The target is a helix-turn-helix transcriptional regulator from the Terrabacteria group.

Target sequence: MESKLFGQCPYVTAQTVVQGKWAILILHDLSKEPVRFNTLLRILPSMTHATLARQLKQLQEYGLIVRKEYPQIPPKVEYSLSELGQEFLPTLDAFHQFGLKYMEYLNNQNPSRPDPAQSESEMQTNLH

Starting binder sequence: VKLTPKQERGMLEDFIDAFLEMLRALASIAENEPDKEEQERLIRREHRIFQRDMAAIVKKYAQQ

The two are predicted to dock like this:
């Protein structure tokens, strides 16, 4: 049963459509190219066949992924991000960008310029 | 630091866990706190917690 804030609150709406770790990992793993079901299952080794099928169906119902069936024998089926699903990727990139900024913050807690002092340390080790 | 593919995947999963924790907390605040000033204060607190979680993840993988 969905919250009455679904479609009303951005946080509740987002939490509902990307409600679990598996959903986010699937969106990430579809970021570069279309992927077959069995390939996703191998990439996500702790996920069962039934759980992956359910997650893909939910993501497809929310319009975040597209299932394509190719006319061949046997049929080839692949999953990819929809245009809406691609809008999630900047969120993952924002995590990466925040990590880079926080590493810069950690470096600034020791703000000494990298300078000849580092060269002097290297010269000390070279005298032997 | 040089991470193996398994360590890089683990770091990504840790970031996802922290994000979902923050998102669930923000959704809960929206549903359960009617006072807008207190909502804003709680939201700012959740953002600070998330930033600390991110820093801890970076340190965890930098020490491997």
């Amino acid at each position: 049963m969905e919250s009455k804030l679904f479609g009303q609150c951005p946080y509740v709406t987002a939490q509902t459509v990307v409600q679990g770790k598996w959903a986010i990992l699937i969106l990430h793993d579809l970021s570069k190219e279309p992927v077959r079901f069995n390939t996703l299952l191998r990439i996500l080794p702790s996920m069962t066949h039934a759980t992956l099928a359910r997650q893909l169906k939910q993501l497809q119902e929310y319009g975040l992924i597209v299932r394509k069936e190719y006319p061949q024998i046997p049929p080839k089926v692949e999953y990819s991000l929809s245009e809406l699903g691609q809008e999630f990727l900047p969120t993952l990139d924002a995590f990466h960008q925040f990590g880079l900024k926080y590493m810069e913050y950690l470096n600034n807690q020791n703000p000494s310029r990298p300078d000849p002092a580092q060269s002097e340390s290297e010269m000390q080790t070279n005298l032997h | 630091v040089k991470l193996t593919p398994k360590q890089e995947r683990g770091m990504l999963e840790d970031f996802i866990d922290a994000f979902l924790e923050m998102l669930r907390a923000l959704a809960s605040i929206a549903e359960n706190e009617p006072d807008k000033e207190e909502q804003e204060r709680l939201i700012r607190r959740e953002h600070r917690i998330f930033q600390r979680d991110m820093a801890a993840i970076v340190k965890k993988y930098a020490q491997q």

All structures and effects on binding described here are computed, not measured.

The first design makes the substitution Q51F in the binder's second helix, where the glutamine has no lasting contact with the target. It is predicted to bind far better, and becomes the best design so far. F51 only grazes target F98, while binder K59 gains a contact with target Y102 and binder F19 loses one with target T91. An aromatic ring probably suits this nonpolar patch better than an amide, though so light a contact hardly explains the size of the gain.

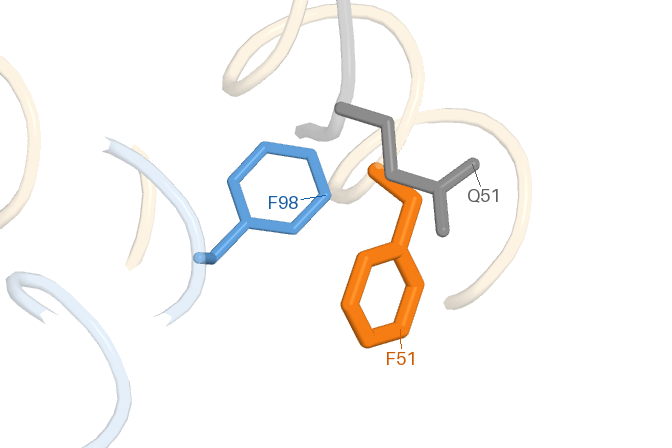
Q51F beside target F98, with the old side chain in gray, the new one in orange and the target in blue. The close-ups each come from a single predicted structure, whose polar contacts are dashed; only those that persist from model to model count as bonds in the text.

E13Q, made with F51 retained, changes a first-helix glutamate that lies against target K21 and L25 and forms a salt bridge with K21. Predicted binding is far worse, and the binder can no longer be placed reliably. Glutamine is nearly the same shape as glutamate, so the missing charge is the likely cause.

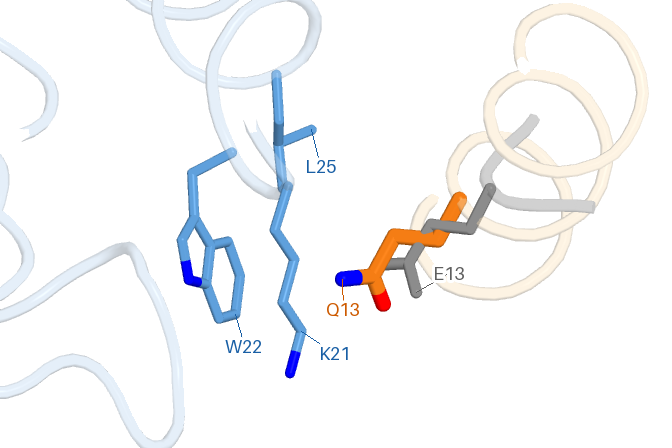
E13Q with target K21, W22 and L25.

Binder I16 rests against target K21, I24 and L25. With I16Y, the design is predicted to bind far worse. No dependable model of the complex emerges, but tyrosine may be too bulky for a site that accommodates isoleucine.

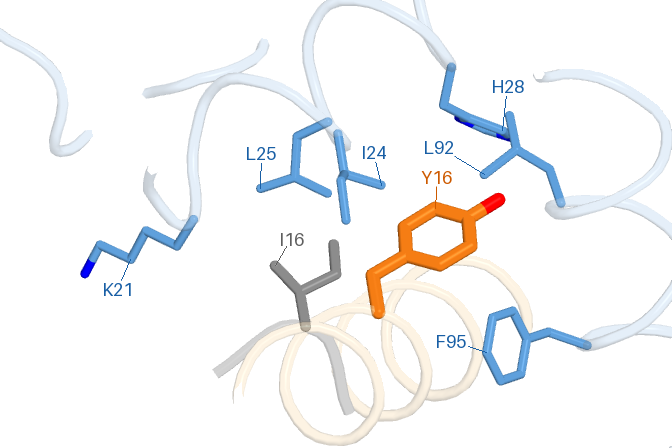
I16Y among target residues including K21, I24 and L25.

E31Y replaces a glutamate that hydrogen-bonds to target S3 and touches target L5 and V12. This design is predicted to bind worse. The tyrosine keeps only the L5 contact, suggesting that its ring cannot make up for the lost hydrogen bond and packing.

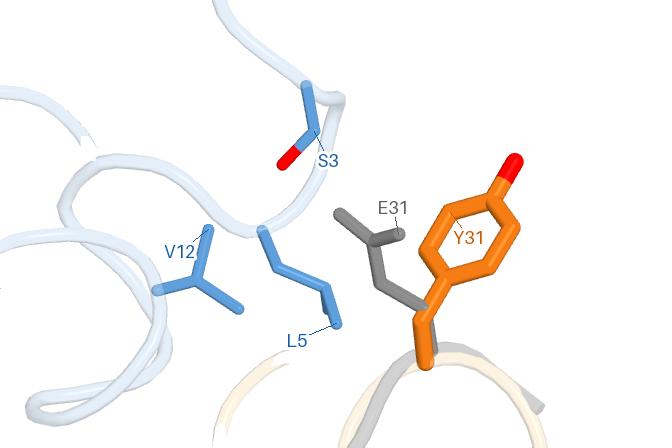
E31Y near target S3, L5 and V12.

D17N alters the binder's other salt bridge partner for target K21. The prediction is for much worse binding. N17 makes no stable contact, and binder E13 and I16 also lose hold of K21, although binder L20 gains target V18. The two acidic side chains seem to work together to hold the lysine in place.

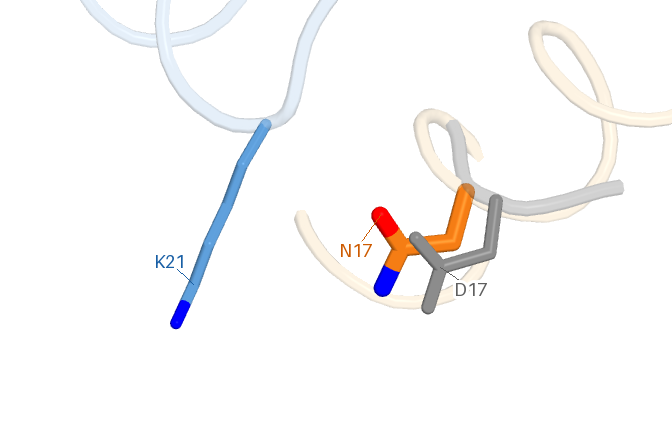
D17N beside target K21.

Binder R9 forms a salt bridge with target D29, and R9A cuts it back to a methyl group. The design is predicted to bind far worse, with no trustworthy placement on the target. Alanine has neither the charge nor the reach to pair with the aspartate, which probably accounts for the loss.

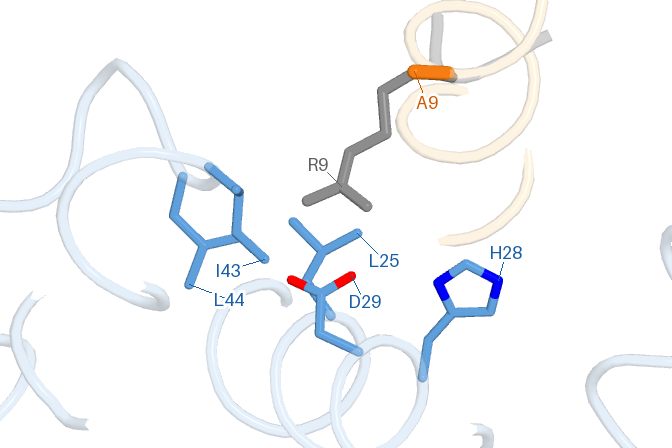
R9A with target residues including L25, H28 and D29.

M11W puts tryptophan at a first-helix position that has no consistent contact with the target. Binding is predicted to be far worse. Yet W11 reaches target H96, G99 and M103, and binder E8 gains a hydrogen bond to H96, while binder V58 loses target F98. These contacts do not explain the result; possibly the large ring disturbs the fit of neighboring side chains.

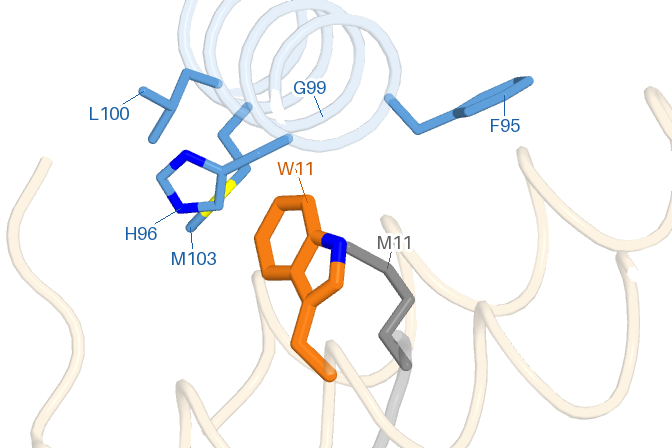
M11W facing target residues including H96, G99 and M103.

L23V shortens a leucine that nestles among target Y11, A14 and Q15. This design is predicted to bind much worse. V23 reaches only Q15, and binder F19, A27 and E31 lose contacts with target F88, Q15 and V12, respectively. Valine probably leaves the site underfilled, and its branching next to the backbone is less favorable in a helix.

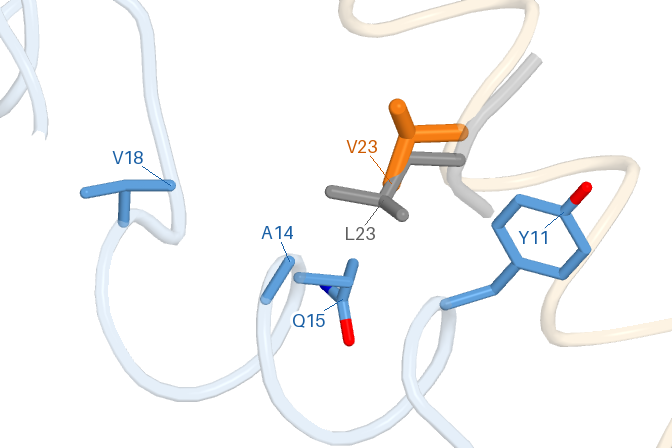
L23V with target Y11, A14, Q15 and V18.

In the binder's N-terminal loop, L3I exchanges a leucine touching target M103 for its isomer. Predicted binding is about the same, and the substitution is not kept. I3 still meets M103, and binder R24 picks up target Q15. The loop appears to tolerate either shape.

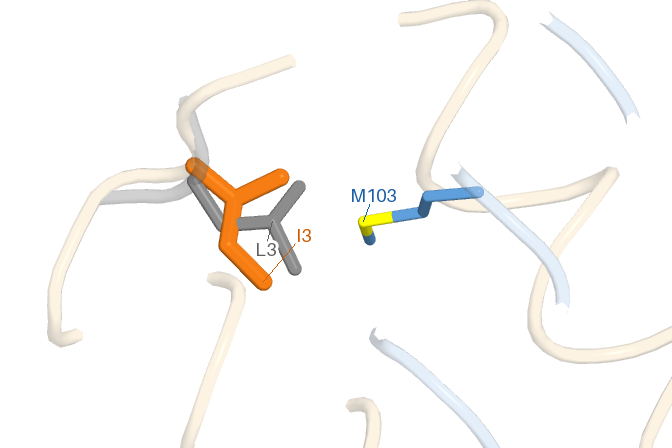
L3I beside target M103.

L20N places an amide where leucine covers target G20, K21 and I24. The design is predicted to bind far worse, and its position on the target becomes uncertain. A likely reason is that asparagine gives up nonpolar packing and is costly to remove from water.

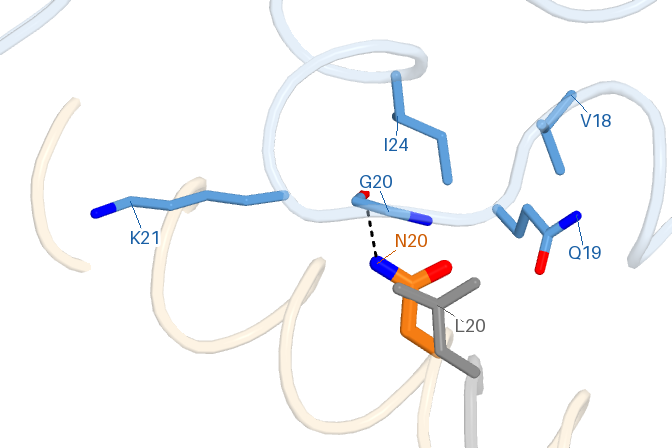
L20N with target residues including G20, K21 and I24.

Binder A30 lightly brushes target L5, C9 and V12, and A30L enlarges it. Far worse binding is predicted, without a reliable arrangement of the two chains. Light contact need not mean spare room: the space may admit little more than a methyl group.

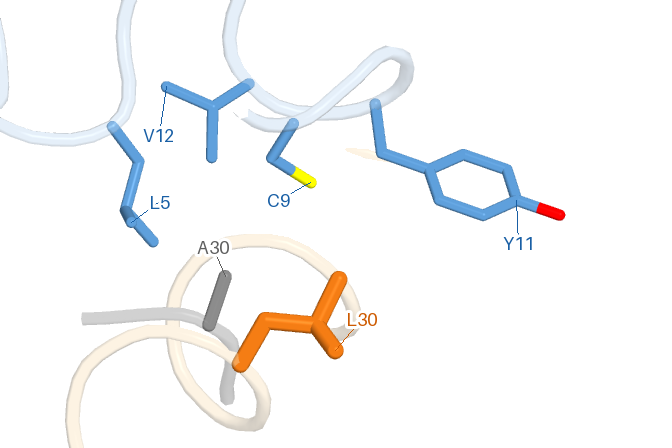
A30L among target L5, C9, Y11 and V12.

V1M changes the binder's first residue, which leans on target M103. Predicted binding is essentially unchanged, so valine stays. Methionine makes the same contact, while binder E31 loses target V12. A chain end can probably adjust to a longer side chain.

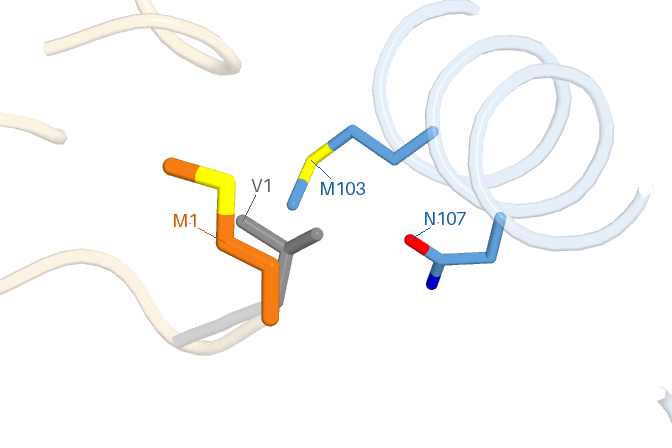
V1M near target M103 and N107.

V1Y puts an aromatic ring in place of the same valine beside target M103. The design is predicted to bind about as well as the best design so far, and is not carried forward. Y1 keeps M103 and adds packing and a hydrogen bond with target R113. Such peripheral contacts may be too exposed or mobile to contribute much.

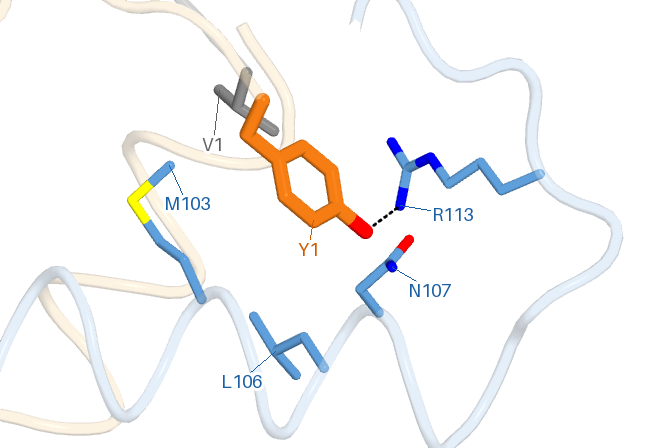
V1Y with target M103, L106, N107 and R113.

V58A trims a second-helix valine that sits against target F98 and Y102. This design is predicted to bind better and becomes the best design so far, so A58 is carried forward with F51. The alanine meets target G99 and Y102. Binder F15 also gains G99 and binder A62 gains target M103, while binder K59 loses Y102. Alanine favors helices, and its small size may let the binder settle closer to the target helix around the glycine.

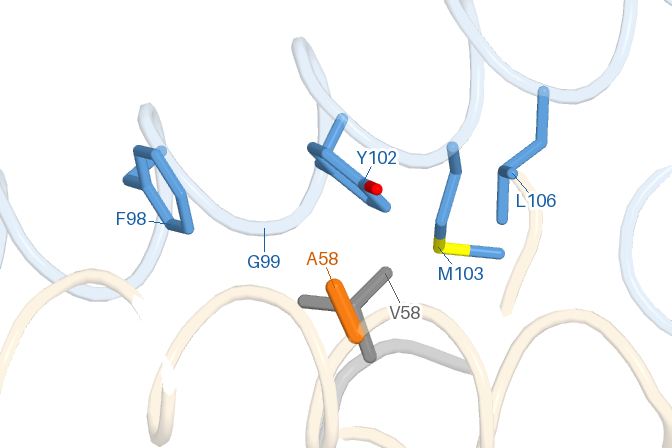
V58A facing target residues including F98, G99 and Y102.

L20N is now made in the design containing A58, again replacing the leucine over target G20, K21 and I24. It is predicted to bind worse. Here N20 hydrogen-bonds to the backbone of target G20, but binder E13 and I16 lose their contacts with K21, including the E13 salt bridge. Both L20N designs suggest that nonpolar packing is worth more here than a polar group.

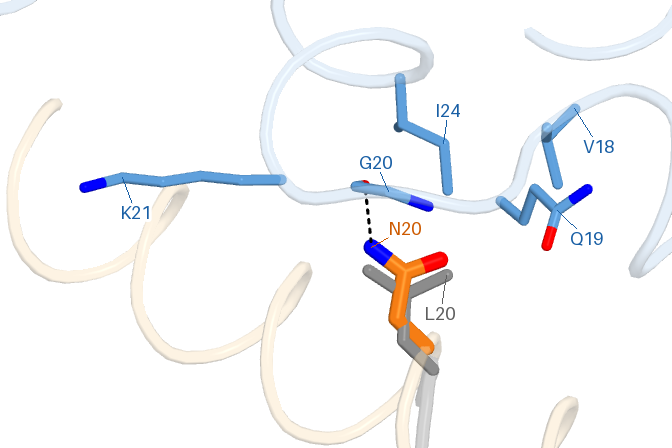
L20N near target V18, Q19, G20, K21 and I24.

R9L swaps the arginine paired with target D29 for a nonpolar side chain. The design is predicted to bind far worse. L9 finds no lasting partner on the target, so hydrophobic bulk appears to be no replacement for the salt bridge.

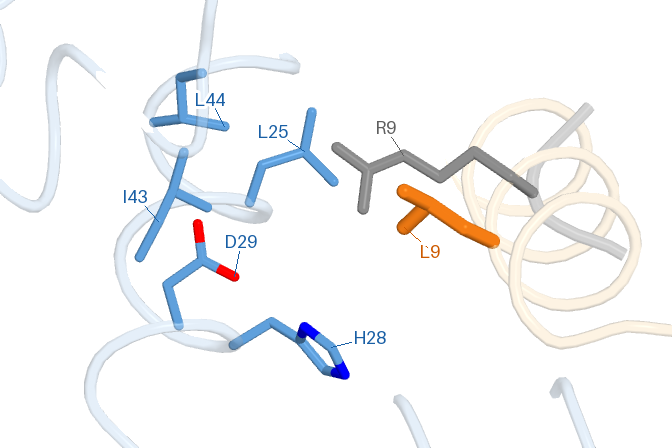
R9L with target residues including L25, H28 and D29.

R9H replaces that same partner of target D29 with a polar ring. Predicted binding is much worse. H9 only skims target L25, and binder E13 loses its own contact with L25. Histidine is shorter than arginine and mostly uncharged at neutral pH. Together with alanine and leucine, it points to a need for a positive charge that can reach D29.

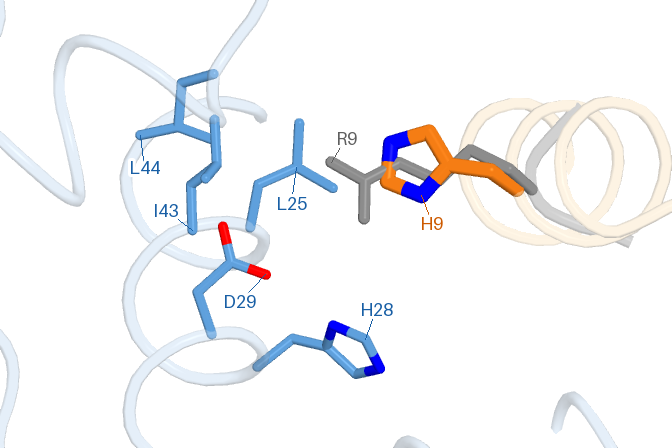
R9H with target residues including L25, H28 and D29.

T4S removes a methyl group from a binder loop residue that makes no regular contact with the target. Predicted binding stays about level, and threonine is retained. Serine is likewise free of the target, which probably explains the indifference, although binder I43 loses its contact with target Y11.

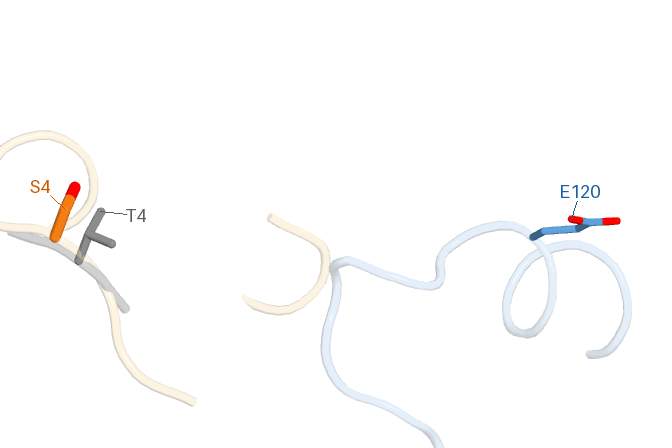
T4S shown with target E120.

The best design overall is Q51F+V58A, which is predicted to bind far better than the starting binder and has a confidently modelled interface.

Final binder sequence: VKLTPKQERGMLEDFIDAFLEMLRALASIAENEPDKEEQERLIRREHRIFFRDMAAIAKKYAQQ

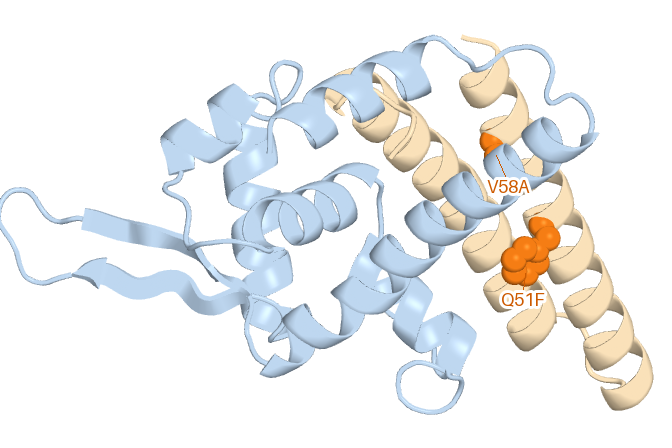
The whole final complex, with the target in pale blue, the binder in pale orange and the Q51F+V58A side chains as orange spheres.

For this target, the predictions favor a first helix that combines charge pairing with closely fitted nonpolar side chains. Binder R9 should supply a long, positive side chain to target D29, and binder E13 and D17 should both stay acidic for target K21. Binder I16 and L20 suit the surface around target K21 and I24, while binder L23 needs its full length to reach target Y11 and A14. Farther along, a small residue is favored at binder position 30, and a hydrogen-bonding glutamate at 31 for target S3.

On the second helix, the predictions favor phenylalanine at 51 beside target F98 and alanine at 58 opposite target G99. The substitutions tried at binder loop positions 1, 3 and 4 make little difference. The changes to avoid are neutralizing the salt bridges, adding bulk at 11, 16 or 30, making 20 polar, shortening 23 and putting tyrosine at 31.